The binder, a nanobody, covers a largely helical surface edged by loops and a stretch of strand. That surface belongs to the target, a DNA primase/nucleoside triphosphatase C-terminal domain-containing protein from Planctomycetota. All structures here are modeled, and the binding effects estimated from them have not been tested by experiment.

Target sequence: MMKVKPFKGFVKSCCLVADNARYPAADLYLTYVNWCINRKVTVYDQFWFLEMLEKQGFTYNARPGKSYFEGITVLPTHRVE

Starting nanobody: QVQLAETGGGLVQPGGARTLSCAASESVSSALLSGWYRQAPGKPRELVAEILQNGYEIYGDSLKGRFTISRDNAANTVNLQMNNLAPEDTALYYCNAIYRSGSPSVNYWGQGTQVTVSS

Structure prediction before any mutation:
Amino acid sequence: MMKVKPFKGFVKSCCLVADNARYPAADLYLTYVNWCINRKVTVYDQFWFLEMLEKQGFTYNARPGKSYFEGITVLPTHRVE
Amino acid sequence: QVQLAETGGGLVQPGGARTLSCAASESVSSALLSGWYRQAPGKPRELVAEILQNGYEIYGDSLKGRFTISRDNAANTVNLQMNNLAPEDTALYYCNAIYRSGSPSVNYWGQGTQVTVSS
Repeated sequence: MMKVKPFKGFVKSCCLVADNARYPAADLYLTYVNWCINRKVTVYDQFWFLEMLEKQGFTYNARPGKSYFEGITVLPTHRVE
Repeated sequence: QVQLAETGGGLVQPGGARTLSCAASESVSSALLSGWYRQAPGKPRELVAEILQNGYEIYGDSLKGRFTISRDNAANTVNLQMNNLAPEDTALYYCNAIYRSGSPSVNYWGQGTQVTVSS
């Protein structure tokens, strides 16, 4: 099974790619998990997800309790509020 | 700050069973996601199981239905029932949870509990 194709579907459907964007890593993973469940595709773990985002060119910024990805955000219609 | 504490590890004979428990300093029912990961020596940490706030369960590919995650609201724990254990299940097992303790959501990890399946 190709793991990358569903991941790219998540980014295309739920995310906005922009140089000045950033999004908390935990919230981004939760969005990915929910998208996978709704699409009935396999959910992959947090470390795979982090690695895949980095391979796509998004920067992981590790901070105590508040890690972020840079270059990507979640579209407003998919944000938790 | 949410604190997660794993218990229940130890030495188990092949074919045996064991329950791991993760006690949380916040209500387990309020966690957006809770889960168990494991790391064997020389291998990357891998997903064992996750449970979402609404009860949806996710399992790692390699477990073949031998493991079950559950939430015990009365004890305030997230539990992992492990059956038919094999030496390949020997690992440090980590509790994980994501809480909305404000904005943004925060990812928490326990220190891990060792499960060793003797040959």

Numbering runs sequentially along each chain, without an antibody numbering scheme. Each variant makes one swap in the incumbent, the best binder so far, which at first is the starting nanobody.

## Variant 1: L33W

Q: L33 in the binder's CDR1 rests against target L30. What does L33W do?

A: The variant underperforms badly in silico and is dropped. It cannot be placed reliably on the target, so its contacts are unknown. Tryptophan may be too bulky to fit against this helix.

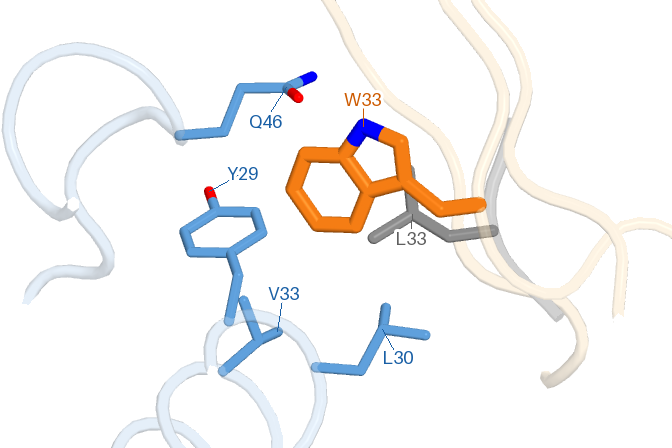
L33W near target Y29, L30, V33 and Q46, with the old side chain gray, the new one orange and target residues blue. The close-ups each come from a single predicted structure, whose polar contacts are dashed; the discussion ignores those that don't recur across predictions.

## Variant 2: Y56P

Q: Y56 in CDR2 lies against target I37. How does Y56P fare?

A: Predicted binding is essentially unchanged, and the incumbent stays. Proline also touches I37, which suggests that this contact needs neither an aromatic ring nor a hydroxyl.

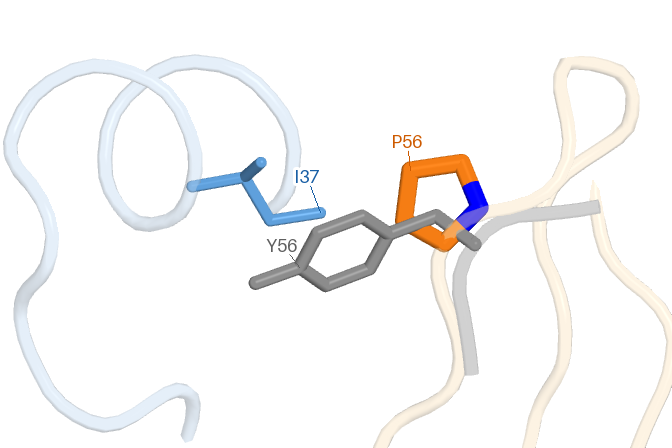
Y56P beside target I37.

## Variant 3: Y56W

Q: What if Y56W enlarges the ring that meets target I37?

A: The predicted effect is negative, so tyrosine remains. Tryptophan still reaches I37 but finds no additional partner, and its extra bulk may be awkward to accommodate.

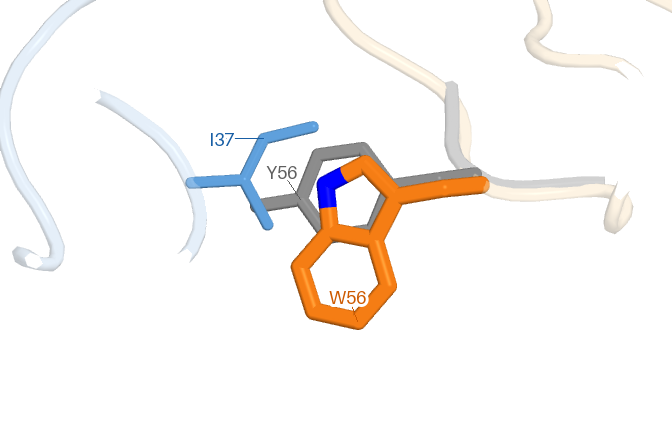
Y56W beside target I37.

## Variant 4: S105E

Q: S105 in CDR3 hydrogen-bonds to target D27 through both backbone and side chain. What follows from S105E?

A: The swap is predicted to destabilize the complex and is discarded. Modeling yields no trustworthy binding arrangement. A plausible cause is repulsion between glutamate and D27, both negatively charged.

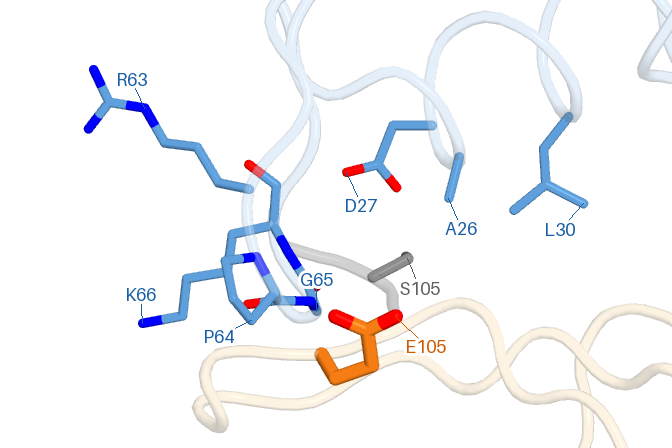
S105E laid onto the earlier design's pose, near target A26, D27, L30 and K66.

## Variant 5: N54T

Q: N54 in CDR2 has no consistent partner on the target. Does N54T matter?

A: The predicted effect is neutral, and asparagine stays. Threonine makes no lasting contact either, so the interface probably senses little of this exchange between small polar residues.

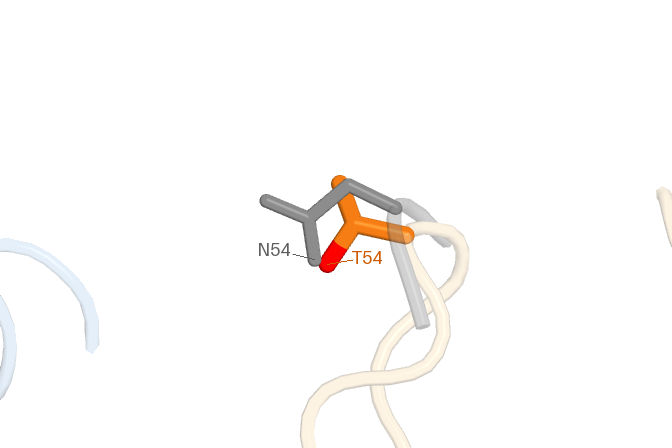
N54T, with no target residue close enough to draw.

## Variant 6: Y56N

Q: Y56N trades the ring lying on target I37 for a small amide. What happens?

A: The variant performs about like the incumbent in silico and is not adopted. Asparagine maintains the I37 contact, suggesting, as proline does, that a compact residue suffices.

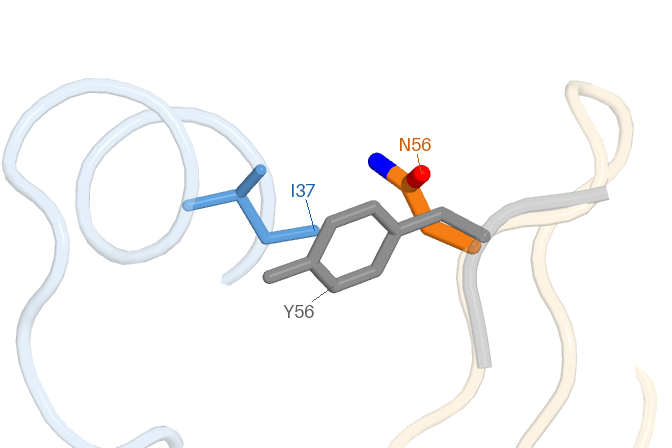
Y56N beside target I37.

## Variant 7: Y56M

Q: How does Y56M fare, with a flexible, nonpolar chain replacing the tyrosine on target I37?

A: Predicted binding is reduced, and tyrosine is retained. Methionine touches I37, while binder P104 gains contact with target K66. Every residue tried at position 56 meets I37, so the contacts do not explain their differing outcomes.

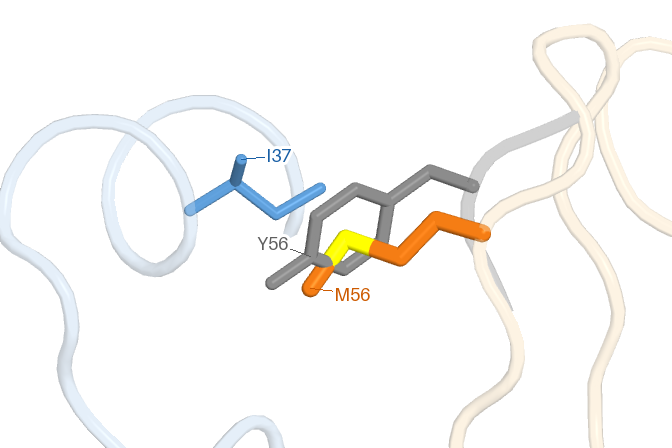
Y56M beside target I37.

## Variant 8: P104F

Q: P104 in CDR3 sits against P24, on a target strand. What comes of P104F?

A: This variant outperforms the incumbent in silico and replaces it. Phenylalanine keeps the P24 contact and also reaches target K66 in a loop. Its broad ring may bury more nonpolar surface against the proline and the lysine's hydrocarbon stem.

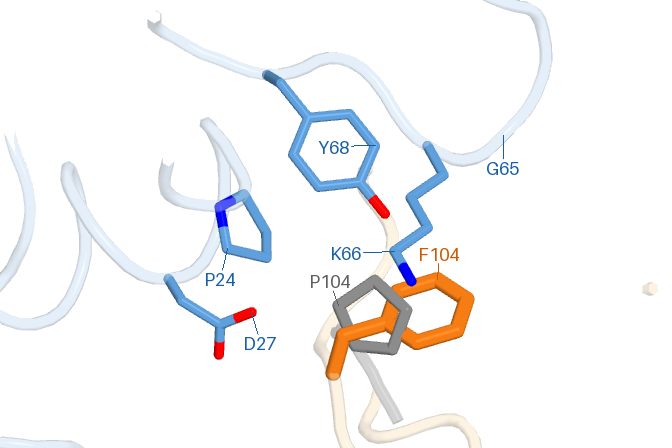
P104F among target P24, D27, G65, K66 and Y68.

## Variant 9: N107S

Q: N107 in CDR3 forms a hydrogen bond with target Q46. What is the effect of shortening it with N107S?

A: The predicted effect is negative, so asparagine stays. Serine also bonds to Q46, leaving no lost contact to blame. The longer amide may offer better bonding geometry.

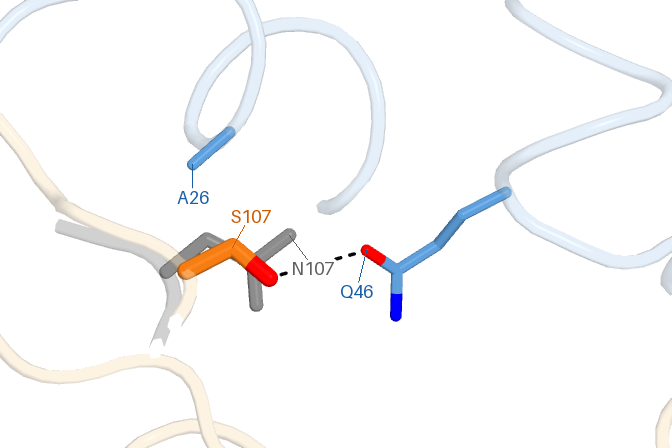
N107S near target A26 and Q46.

## Variant 10: R100K

Q: In the incumbent, R100 of CDR3 hydrogen-bonds to the backbone of target V80 and E81. What does R100K change?

A: Predicted binding is about the same, and arginine remains. Lysine only grazes those residues. The bonds to the target's chain end may be worth little, or the conserved positive charge may be enough.

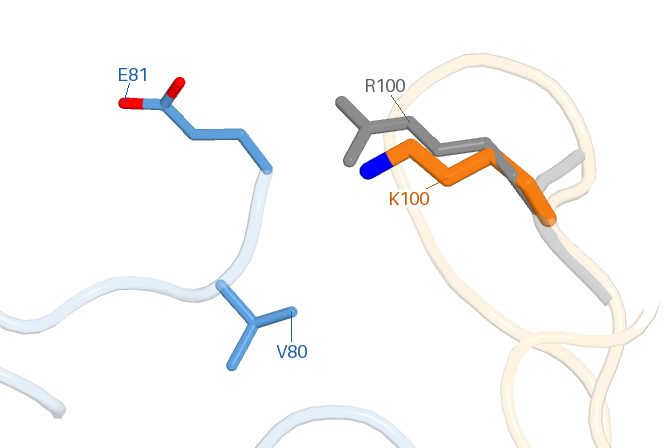
R100K near target V80 and E81.

## Variant 11: S105L

Q: S105L removes the hydroxyl that supplies one of serine's bonds to target D27. How does it fare?

A: The variant roughly matches the incumbent in silico, so serine stays. Leucine preserves the backbone bond and nestles against target A26, D27 and L30, while binder I98 loses touch with L30. The new packing probably offsets the losses.

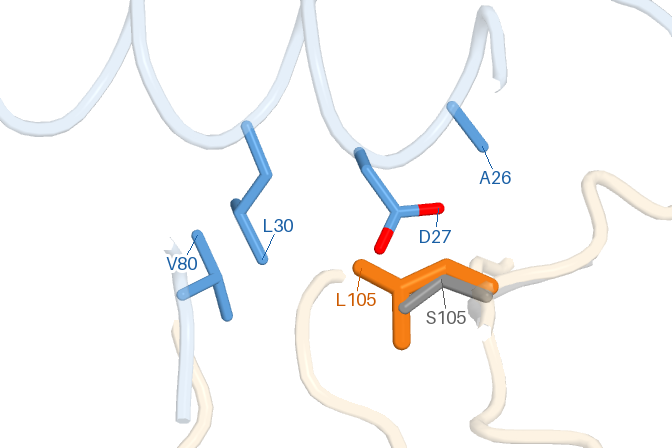
S105L near target A26, D27, L30 and V80.

## Variant 12: N96S

Q: N96 in CDR3 is another hydrogen-bond partner of target Q46. What happens with N96S?

A: The variant underperforms in silico and is set aside. Serine scarcely reaches Q46. Binder Y37 gains packing and a side-chain bond with Q46 but loses its bond to that residue's backbone. Serine seems too short to replace the amide.

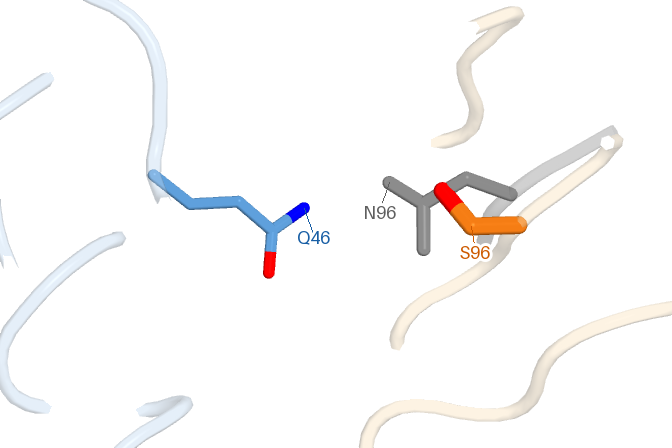
N96S beside target Q46.

## Variant 13: L32K

Q: L32 in CDR1 leans on target L30. What does introducing a charge with L32K do?

A: Predicted binding is improved, and L32K joins P104F in the incumbent. Lysine still leans on L30, so the contacts offer no clear explanation. Its stem may preserve the packing while its charged tip suits the solvent or the target's acidic C-terminus.

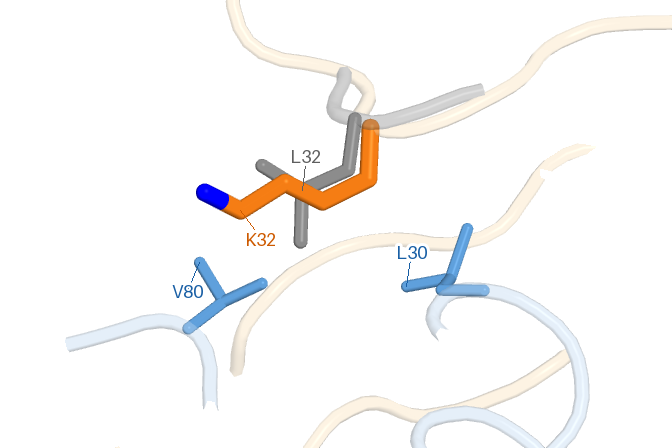
L32K near target L30 and V80.

## Variant 14: I98F

Q: I98 in CDR3 began against target A26 and L30 and still touches both. How does I98F compare?

A: The swap is predicted to stabilize the complex and is carried forward. Phenylalanine holds both contacts and adds target Y29 and Q46, probably filling the space between these helical residues more completely. Binder L33 now meets Y29, and binder Y37 gains packing and a hydrogen bond with Q46. Meanwhile, binder L52 and V106 lose their respective contacts with target V33 and G65.

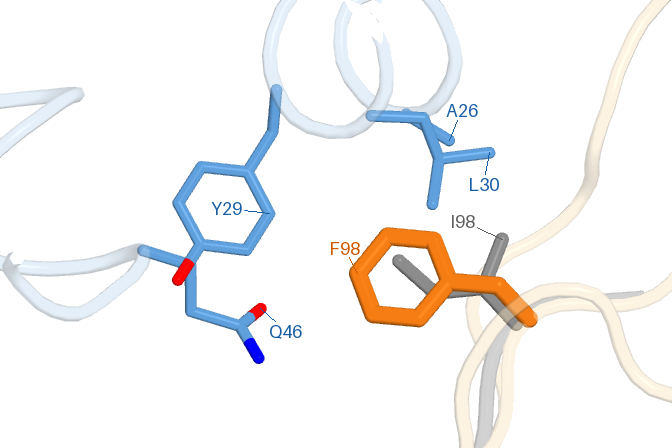
I98F among target A26, Y29, L30 and Q46.

## Variant 15: E50D

Q: E50 in CDR2, initially hydrogen-bonded to target Y29, now only brushes Y29 and V43. What follows from E50D?

A: Predicted binding is reduced, and glutamate stays. Aspartate has no stable contact, and the binder shifts. Its L33 leaves target Y29 and L30, its Y37 exchanges a bond to target Q46 for one to Y29, and its P44 meets target Y44 and W48. Glutamate's length may help maintain the binding orientation despite its light contact.

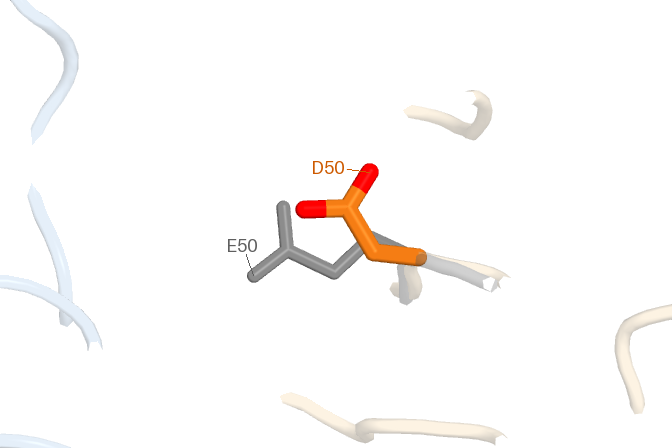
E50D with the old binder laid onto the new pose, and no target residue close enough to draw.

## Variant 16: F104Q

Q: F104 in CDR3 spans target P24 and K66. What does the polar swap F104Q do?

A: The predicted effect is about neutral, and phenylalanine is kept. Glutamine touches both residues, while binder R100 gains a salt bridge to target D27 and loses its bond to the backbone of target V80. Reach may matter more than aromaticity here, though the salt bridge could also be compensating.

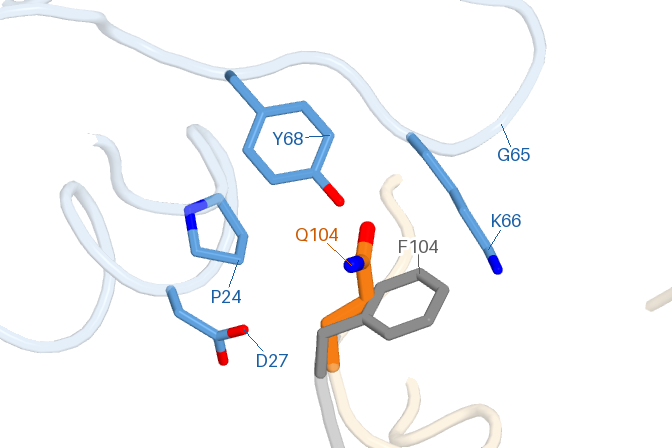
F104Q among target P24, D27, G65, K66 and Y68.

## The resulting design

The best design carries L32K, I98F and P104F, and far outperforms the starting nanobody in silico. Its interface is predicted with confidence.

Final sequence: QVQLAETGGGLVQPGGARTLSCAASESVSSAKLSGWYRQAPGKPRELVAEILQNGYEIYGDSLKGRFTISRDNAANTVNLQMNNLAPEDTALYYCNAFYRSGSFSVNYWGQGTQVTVSS

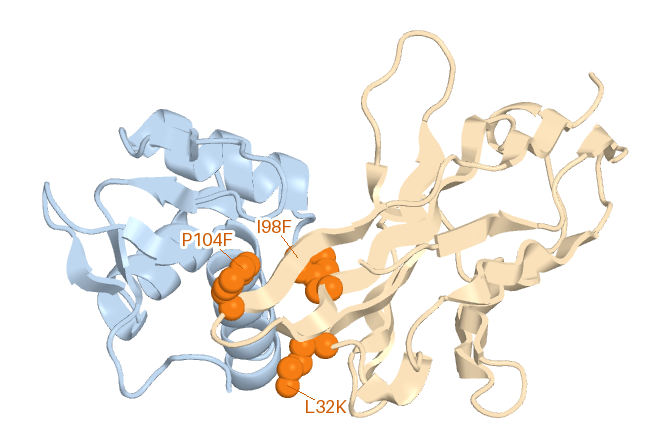
The final complex, with the target pale blue, the binder pale orange and the side chains changed by L32K, I98F and P104F as orange spheres.

## What this target wants

The predictions favor nonpolar cover over target A26, Y29 and L30, supplied by phenylalanine at binder position 98 and leucine at 33, with lysine preferred to leucine at 32. Target Q46 is best served by asparagines at binder positions 96 and 107. Position 104 favors a side chain that reaches both target P24 and K66, as phenylalanine and glutamine do. Framework residues Y37, R45, L47 and W109 cover target D45 through F47 in the model, although no swap tests their contribution.

Binder positions 54 and 100 tolerate the conservative swaps tried, and 56 accepts tyrosine, proline or asparagine. Position 105 takes serine or leucine, both of which keep the backbone bond to target D27. The predictions argue against tryptophan at 33, tryptophan or methionine at 56, glutamate at 105, and shortening the polar side chains at 50, 96 and 107.